The target is a secretion system C-terminal sorting domain-containing protein from unclassified Bacteroidota.

Target sequence: MFPETSSQPCLYQNYPNPFYYSTKISYSFNEPGFVTLNIYDLQGRKIKSLVNEFQKAGTFSVIVGGSELTTGIYFYKMEVGNEYMDVKKLILLR

Starting minibinder: EERRRRLREFFRRLERVDISGYSSRERRAFRREVRRRLRSFVSEDGAEVLAAAIVIELGEGSPEERREFIREVYEALLRALER

Co-folded model of the target and the binder:
Amino acid sequence: MFPETSSQPCLYQNYPNPFYYSTKISYSFNEPGFVTLNIYDLQGRKIKSLVNEFQKAGTFSVIVGGSELTTGIYFYKMEVGNEYMDVKKLILLR
Amino acid sequence: EERRRRLREFFRRLERVDISGYSSRERRAFRREVRRRLRSFVSEDGAEVLAAAIVIELGEGSPEERREFIREVYEALLRALER
Repeated sequence: MFPETSSQPCLYQNYPNPFYYSTKISYSFNEPGFVTLNIYDLQGRKIKSLVNEFQKAGTFSVIVGGSELTTGIYFYKMEVGNEYMDVKKLILLR
Repeated sequence: EERRRRLREFFRRLERVDISGYSSRERRAFRREVRRRLRSFVSEDGAEVLAAAIVIELGEGSPEERREFIREVYEALLRALER
């Protein structure tokens, strides 16, 4: 078996994007691990914590409401374990 | 003052960089350097996110898309410094 290195987690682009009211962020991974998923603004400030827990393997999603944010460009970062990290751009229009 | 000047100079250089031909190792090294430079302006976590975002845009965007993105990040950081 492989050691617990980053497998091939996949952070998907949110849909819809851009969005007006709400969007869904989805991700998957093949081995259990501790997952963090956070939203950041253009100044690099963490403005929302969406996931911060251990999860078993599978495909997951979370909903982000536009009322929680102001119009603009944001980023969301997923980390799994100590090695995997990915970042995607999220765009809110109003 | 000094921070605003450093920010302007750093982002001016970023507008001219082309990393589309970089290997994975080269992109990681570039991201680390961008993160290091950004730590003067944002939190450690923020520097990591913004550096990753910049590398993605510089590696995948058209020249116009790269400039627009770089300008937007610069202006956002400048506004944070001017308060």

All structures and changes in binding described here come from a model's prediction of each variant's interface, not from measurement.

Q: In the first round, would V49I with E72D strengthen the binder's predicted grip on the target?

A: No, the modelled grip is far weaker. In the starting design, our parent, Val49 on helix 3 nestles against the target's Tyr40, Phe75 and Lys77, while Glu72 on helix 4 only grazes the target's Leu42 and Ile73. The variant cannot be placed reliably on the target. Isoleucine's extra carbon may crowd a snug site, but the two changes are not separated, and we keep the parent.

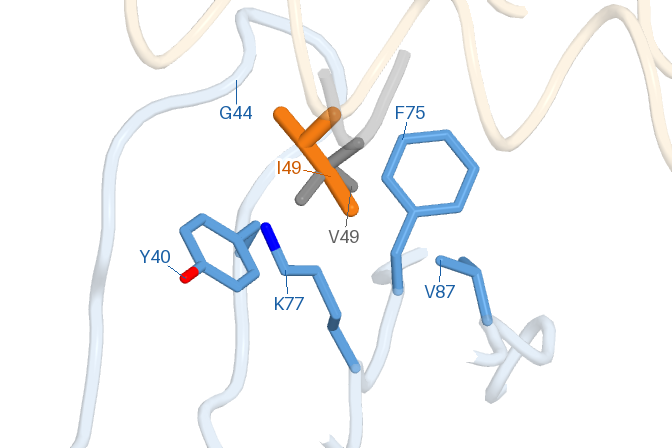
V49I beside target Tyr40, Phe75 and Lys77, with the old side chain gray, the new one orange and target residues blue. Each close-up shows one of several predicted models, with close polar atoms joined by dashes; some don't hold up in repeat predictions, and the text doesn't count them.

Q: Is the variant with G46Q and A80E predicted to improve on the parent?

A: No, it is a predicted step backward. Binder Gly46 only brushes target Gly44, whereas Gln46 lies against the target's Gly44 and Arg45 and hydrogen bonds to its Gln43 backbone. Binder position 80 trades contact with Gln43 for a salt bridge to Arg45. However, binder Asp45 loses its hold on target Tyr40 and Lys77, so the new contacts may cost more valuable ones.

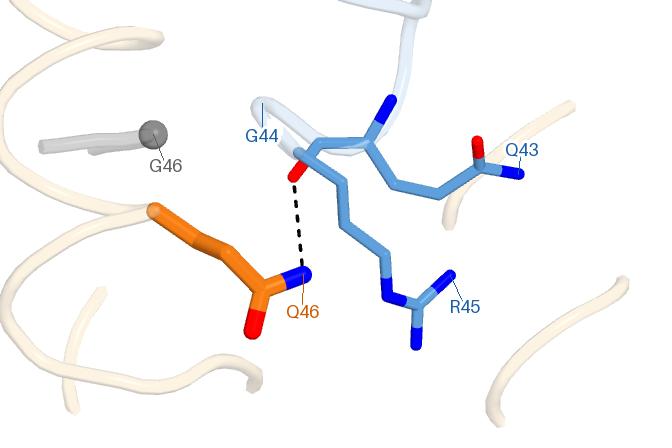
G46Q beside target Gln43, Gly44 and Arg45.

Q: Is predicted binding lower or higher after E57R, A76I, L77S and A80N?

A: Much lower, with no dependable model of the complex. The parent's Glu57 pairs with target Lys89, which an arginine would tend to repel. Its Ala76, Leu77 and Ala80 rest on the target loop carrying Leu42 and Gln43. Either the charge reversal or the reshaping of that helix face could be responsible.

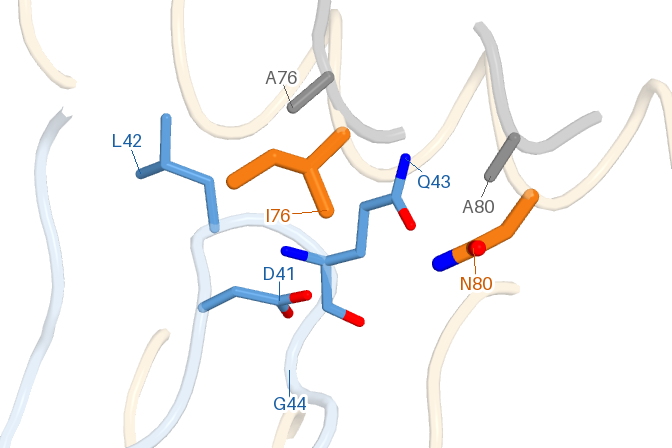
A76I and A80N, overlaid on the parent's pose, near target Leu42 and Gln43.

Q: Would the variant with D45H and E72D be expected to bind less well than the parent?

A: Yes, far less well in the prediction, which finds no convincing bound arrangement. The parent's Asp45 hydrogen bonds to target Tyr40 and forms a salt bridge with target Lys77. A mostly neutral histidine would give up that charge pairing, though E72D, which shortens a side chain at the rim, may also contribute.

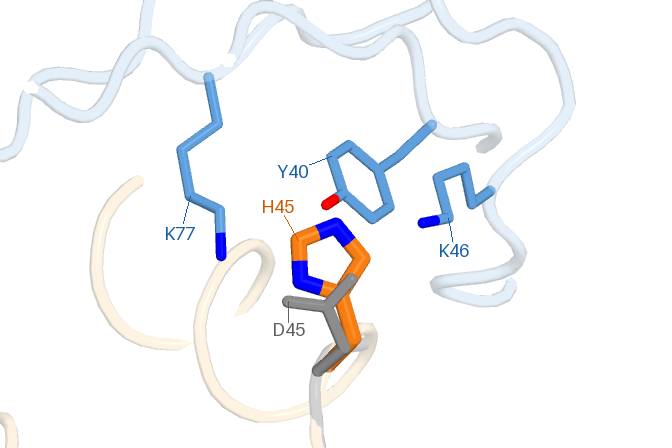
D45H, overlaid on the parent's pose, near target Tyr40, Lys46 and Lys77.

Q: Good or bad for predicted binding: L50V, A52W, V73W and A76Q?

A: Very bad. Both binder tryptophans add contact: Trp52 reaches target Met85 as well as Val87, and Trp73 settles against target Leu42 and Phe75. But shortening binder Leu50 loses its packing on target Gly44 and Phe75, and binder Gln76 lacks the backbone hydrogen bond that Ala76 makes to target Gln43. Added bulk apparently does not make up for the original fit.

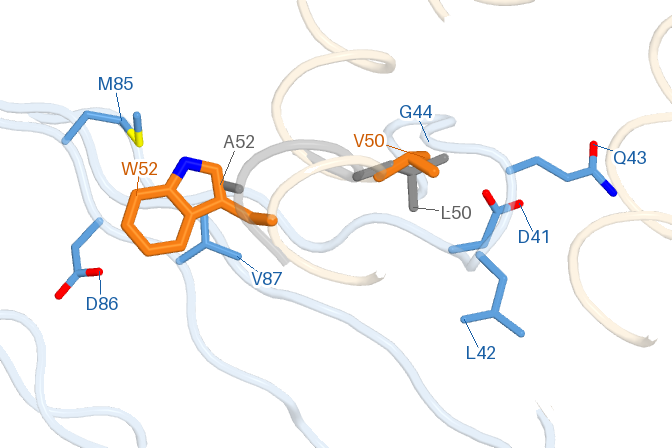
L50V and A52W with target Leu42, Gly44, Met85 and Val87.

Q: Would R31I, D45Y, V49Y and A80L together tighten the modelled grip?

A: No, they weaken it greatly, and the model cannot say where the binder sits. In the parent, Arg31 skims target Met85 and Ala80 touches target Gln43. The tyrosines are likelier suspects, since they remove the binder's Asp45 charge and put two large rings where small side chains meet target Tyr40 and Lys77.

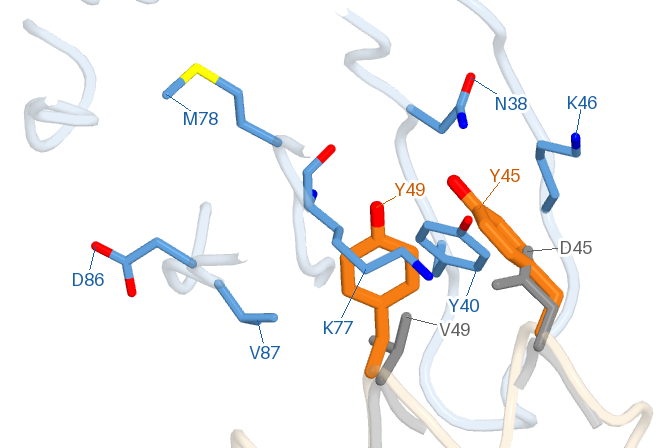
V49Y and D45Y, superimposed on the parent's pose, near target Tyr40, Lys46 and Lys77.

Q: Does the prediction make V49W with V73Y an improvement on the parent?

A: No, a long step backward, leaving no trustworthy contacts to inspect. Binder Val73 only just reaches target Leu42, but binder Val49 is already surrounded by target Tyr40, Phe75 and Lys77. An aromatic surface need not welcome another ring, and tryptophan probably lacks room here.

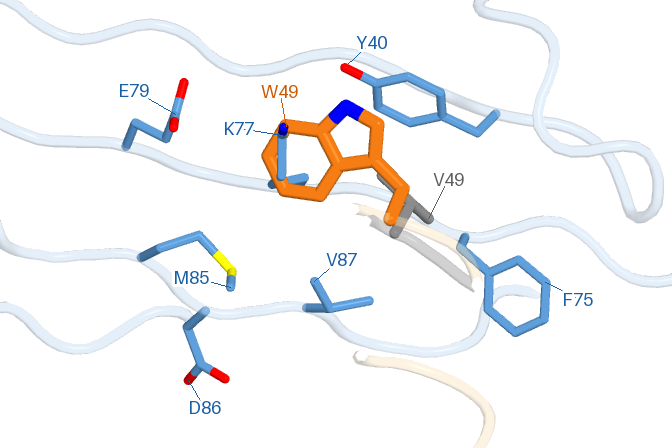
V49W, superimposed on the parent's pose, among target Tyr40, Phe75, Lys77 and Val87.

Q: Would a variant carrying D45G, E48H, V49I and F69M be predicted to bind less well?

A: Yes, much less well, and its placement is uncertain. The parent's Asp45 and Glu48 both form salt bridges with target Lys77, and this round removes both acids. It also alters binder Val49 and Phe69, which lean on target Phe75. Charge pairing and packing may therefore suffer together.

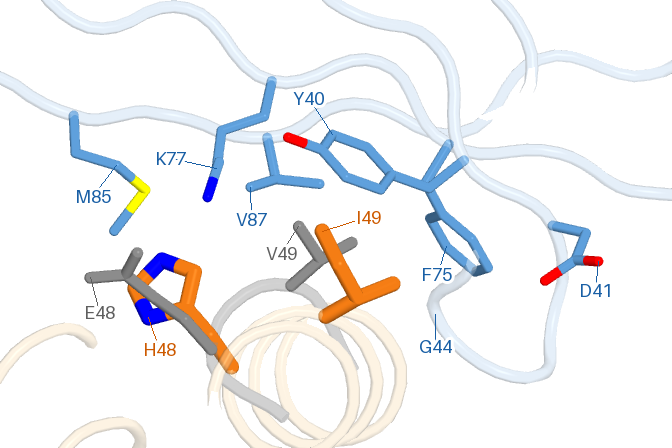
V49I and E48H with target Tyr40, Phe75, Lys77 and Met85.

Q: After G46L and E48H, is computed binding lower or higher?

A: Far lower, and no reliable complex emerges. Binder Gly46 lies close to target Gly44, where leucine could be awkward, although glutamine found room earlier. Replacing binder Glu48 relieves a possible repulsion from target Glu79 but sacrifices a salt bridge to target Lys77, plausibly a poor trade.

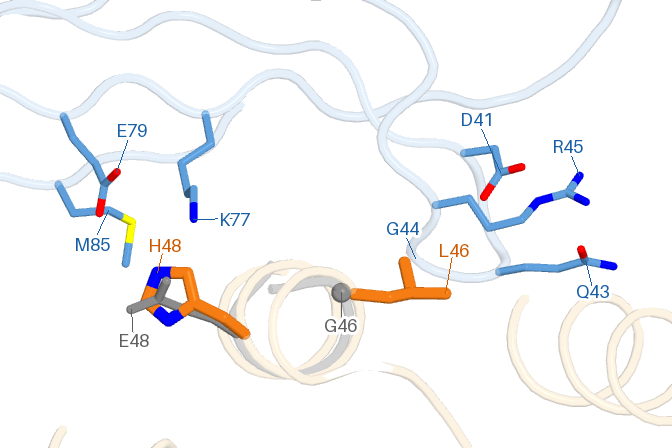
E48H and G46L, set on the parent's pose, near target Gly44, Lys77 and Glu79.

Q: Good or bad for modelled binding: I56R with R83Q?

A: Good, and this variant becomes the parent. On helix 3, Ile56 hardly reaches target Val87. Arg56 forms a salt bridge with target Asp86 and hydrogen bonds to the Val87 backbone, despite the target's positive Lys88 nearby. Arginine's length and hydrogen bond donors suit this stretch of strand. Binder position 83 has no lasting target contact before or after, so Arg56 is the likelier cause, though it is not tested alone.

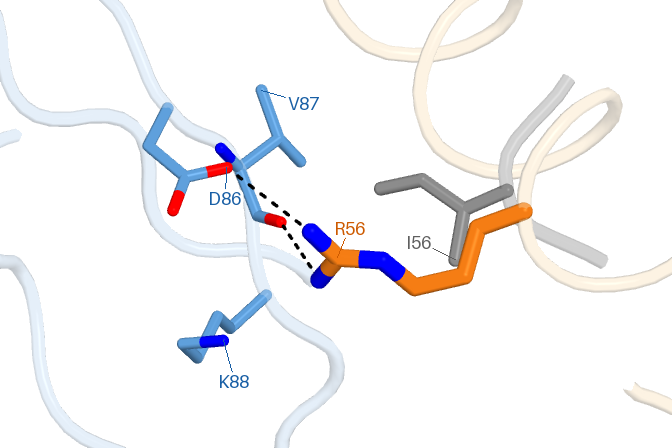
I56R beside target Asp86, Val87 and Lys88.

Q: Would L50I with E72L strengthen the new parent's predicted hold?

A: No, predicted binding stays roughly where it was, and neither change is kept. Binder Ile50 retains Leu50's contact with target Gly44 but loses target Phe75. Binder Leu72 only skims target Leu42 and Ile73, whereas this parent's Glu72 rests against Ile73. These hydrophobic replacements seem tolerated, at least as a pair.

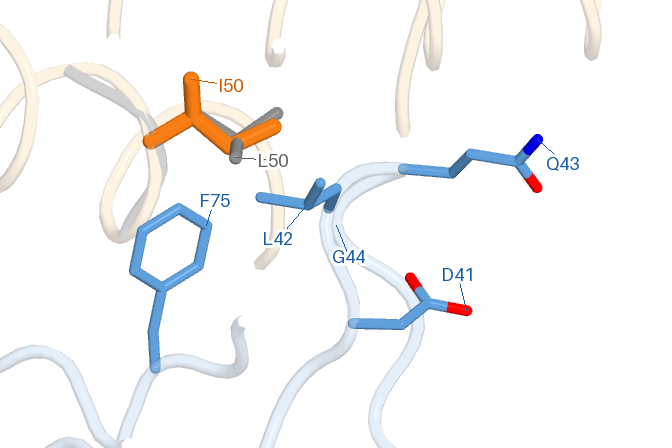
L50I with target Leu42, Gly44 and Phe75.

Q: Should we expect D45Q with E72H to improve on the parent?

A: No, the prediction is a large step backward. Binder Gln45 merely brushes target Tyr40 and Lys46, losing Asp45's hydrogen bond to Tyr40 and its salt bridge to target Lys77. Binder His72 also loses Glu72's contact with target Ile73. The result suggests that a neutral amide cannot stand in for the acid at position 45.

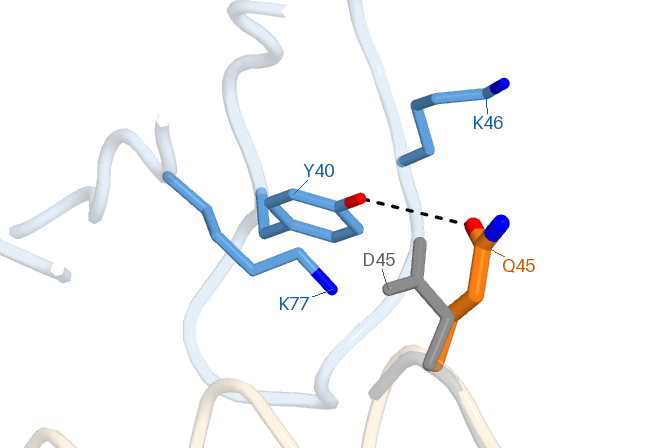
D45Q near target Tyr40, Lys46 and Lys77.

Q: Is predicted binding lower or higher with S40E and A80R?

A: Higher, and both changes pass into the parent. Binder Arg80 preserves alanine's packing against target Gln43 and adds a hydrogen bond to that residue's backbone. Position 40, on binder helix 2, makes no consistent contact in either form. The gain probably comes from helix 4 engaging the target loop more fully.

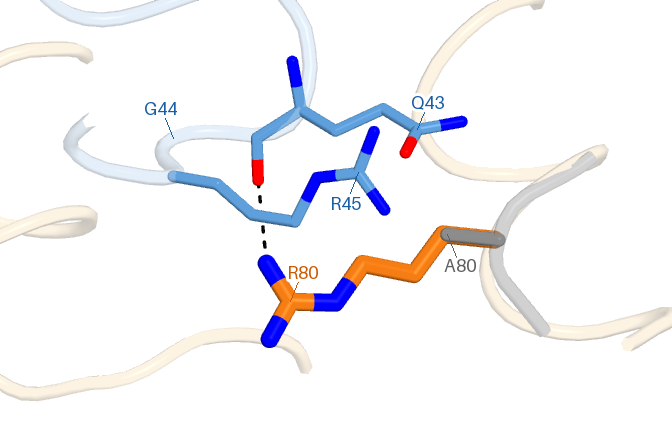
A80R beside target Gln43, Gly44 and Arg45.

Q: Would F30A, R39E, D45E and F69L leave the design binding less well in the model?

A: No, it is predicted to bind better, and all four are carried forward. Binder Glu45 keeps the hydrogen bond and packing with target Tyr40, while its salt bridge moves from target Lys77 to Lys46. Binder Glu48 still pairs with Lys77, so each lysine now has its own acid, which may explain the gain.

Binder Leu69 keeps Phe69's contact with target Phe75 but not with Lys89. Elsewhere, binder Glu72 gains packing on target Leu42 and Ile73, and binder Arg80 loses its hydrogen bond. Binder positions 30 and 39 make no steady contact, though indirect effects are possible.

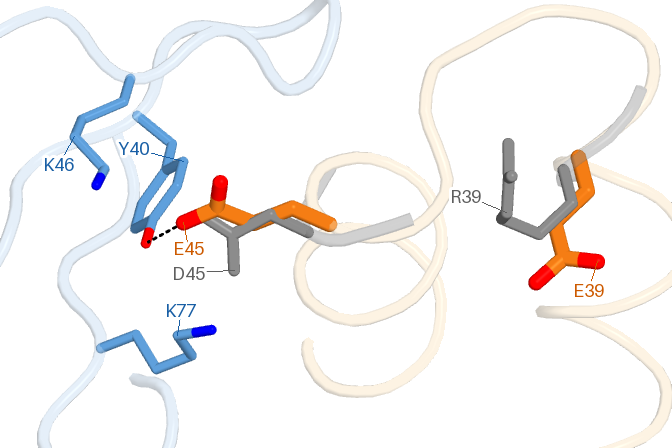
D45E and R39E, shown with target Tyr40, Lys46 and Lys77.

Q: Good or bad for computed binding: E57Y with A76M?

A: Bad, by a wide margin. Binder Tyr57 lies along target Lys88 and Lys89 and hydrogen bonds to the Lys89 backbone, but Glu57's salt bridge is gone. Binder Met76 touches target Leu42 and Gln43 without Ala76's backbone hydrogen bond. Packing grows around target Met85 and Val87, yet binder Val49 loses target Lys77 and binder Leu50 loses target Gly44, suggesting a shift in the whole fit.

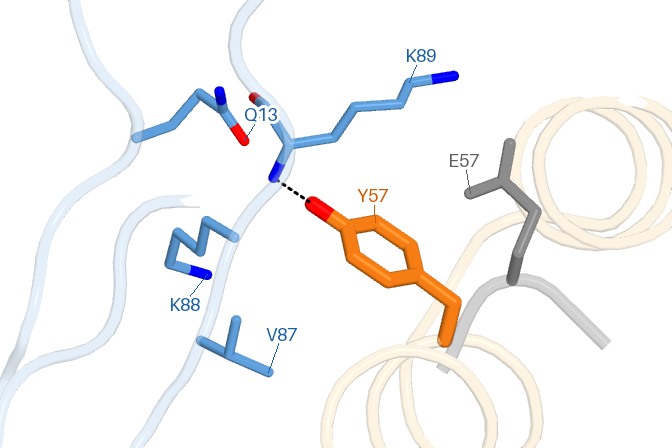
E57Y beside target Val87, Lys88 and Lys89.

Q: Would E45Q, L50D, R56Y and R80K give a stronger predicted grip?

A: No, a far weaker one, with no credible docked structure. The binder gives up the charges that pair Glu45 with target Lys46 and Arg56 with target Asp86. It also puts an acid where Leu50 meets target Gly44 and Phe75, and burying a charge is usually costly. Any of these could outweigh the milder R80K beside target Gln43.

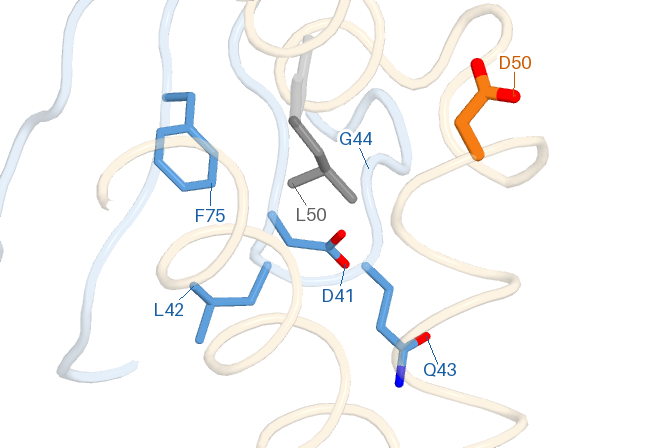
L50D, overlaid on the parent's pose, near target Asp41, Gly44 and Phe75.

Q: Is the variant with E57L, A76R, R80A and Q83R a predicted improvement?

A: No, it falls far behind the parent. On the binder, Leu57 loses the salt bridge to target Lys89, Arg76 meets target Leu42 and Gln43 without the backbone hydrogen bond, and Ala80 scarcely reaches Gln43. Position 83 still has no stable contact. Positions 57 and 76 again change together, so we cannot divide the cost between them.

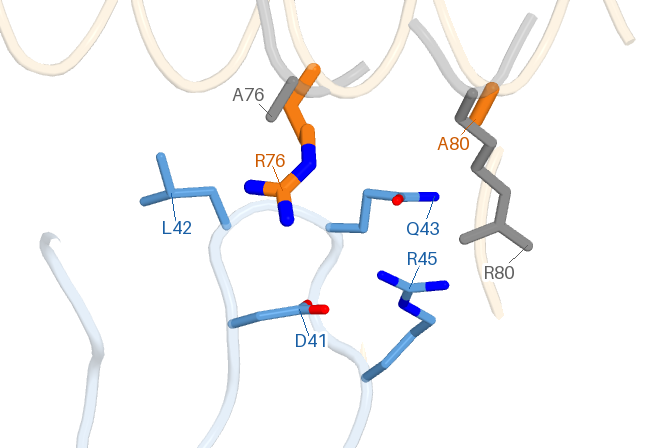
A76R and R80A with target Leu42, Gln43 and Arg45.

Q: Would the variant with E57H and R80E be expected to bind less well than the parent?

A: Yes, the model has it binding far less well. Binder His57 touches target Lys89 but forms no salt bridge. Binder Glu80 leaves target Gln43 to pair with target Arg45, as it did in the second round, again with no net benefit. Because binder Ala76 is unchanged here, the case for an acid at 57 grows, although R80E may share the blame.

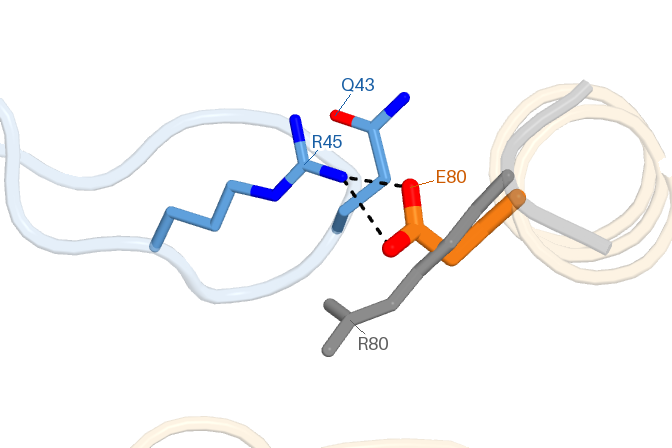
R80E beside target Gln43 and Arg45.

The best design is the parent from round 14, predicted to bind far better than the start and modelled with a confident interface. It carries F30A, R39E, S40E, D45E, I56R, F69L, A80R and R83Q.

Final sequence: EERRRRLREFFRRLERVDISGYSSRERRAARREVRRRLEEFVSEEGAEVLAAAIVRELGEGSPEERRELIREVYEALLRRLEQ

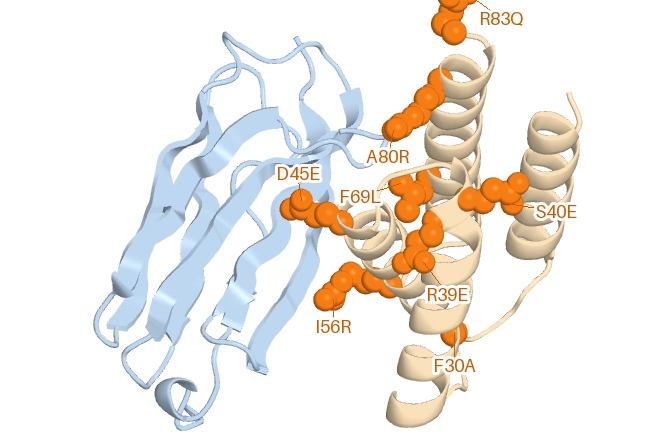
The whole final complex, with the target pale blue, the binder pale orange and side chains that differ from the start as orange spheres.

What, then, does this target want from a binder? Every round combines changes, so preferences at single positions are inferences. The predictions favor a compact hydrophobic core on helices 3 and 4, with binder Val49, Leu50, Ala53 and Leu69 around target Phe75, and binder Ala52 on target Val87. Around it they favor complementary charges: binder acids at 45, 48 and 57 for target Lys46, Lys77 and Lys89, and arginine at 56 for target Asp86. Against the target's Leu42 and Gln43 loop, they favor a small Ala76 supported by Leu77 and Arg80.

The predictions disfavor variants that remove those acids, enlarge binder position 49 or 76, or put a charge at 50 or glutamate at 80. They favor new contacts that leave the existing core intact and its surrounding acids paired.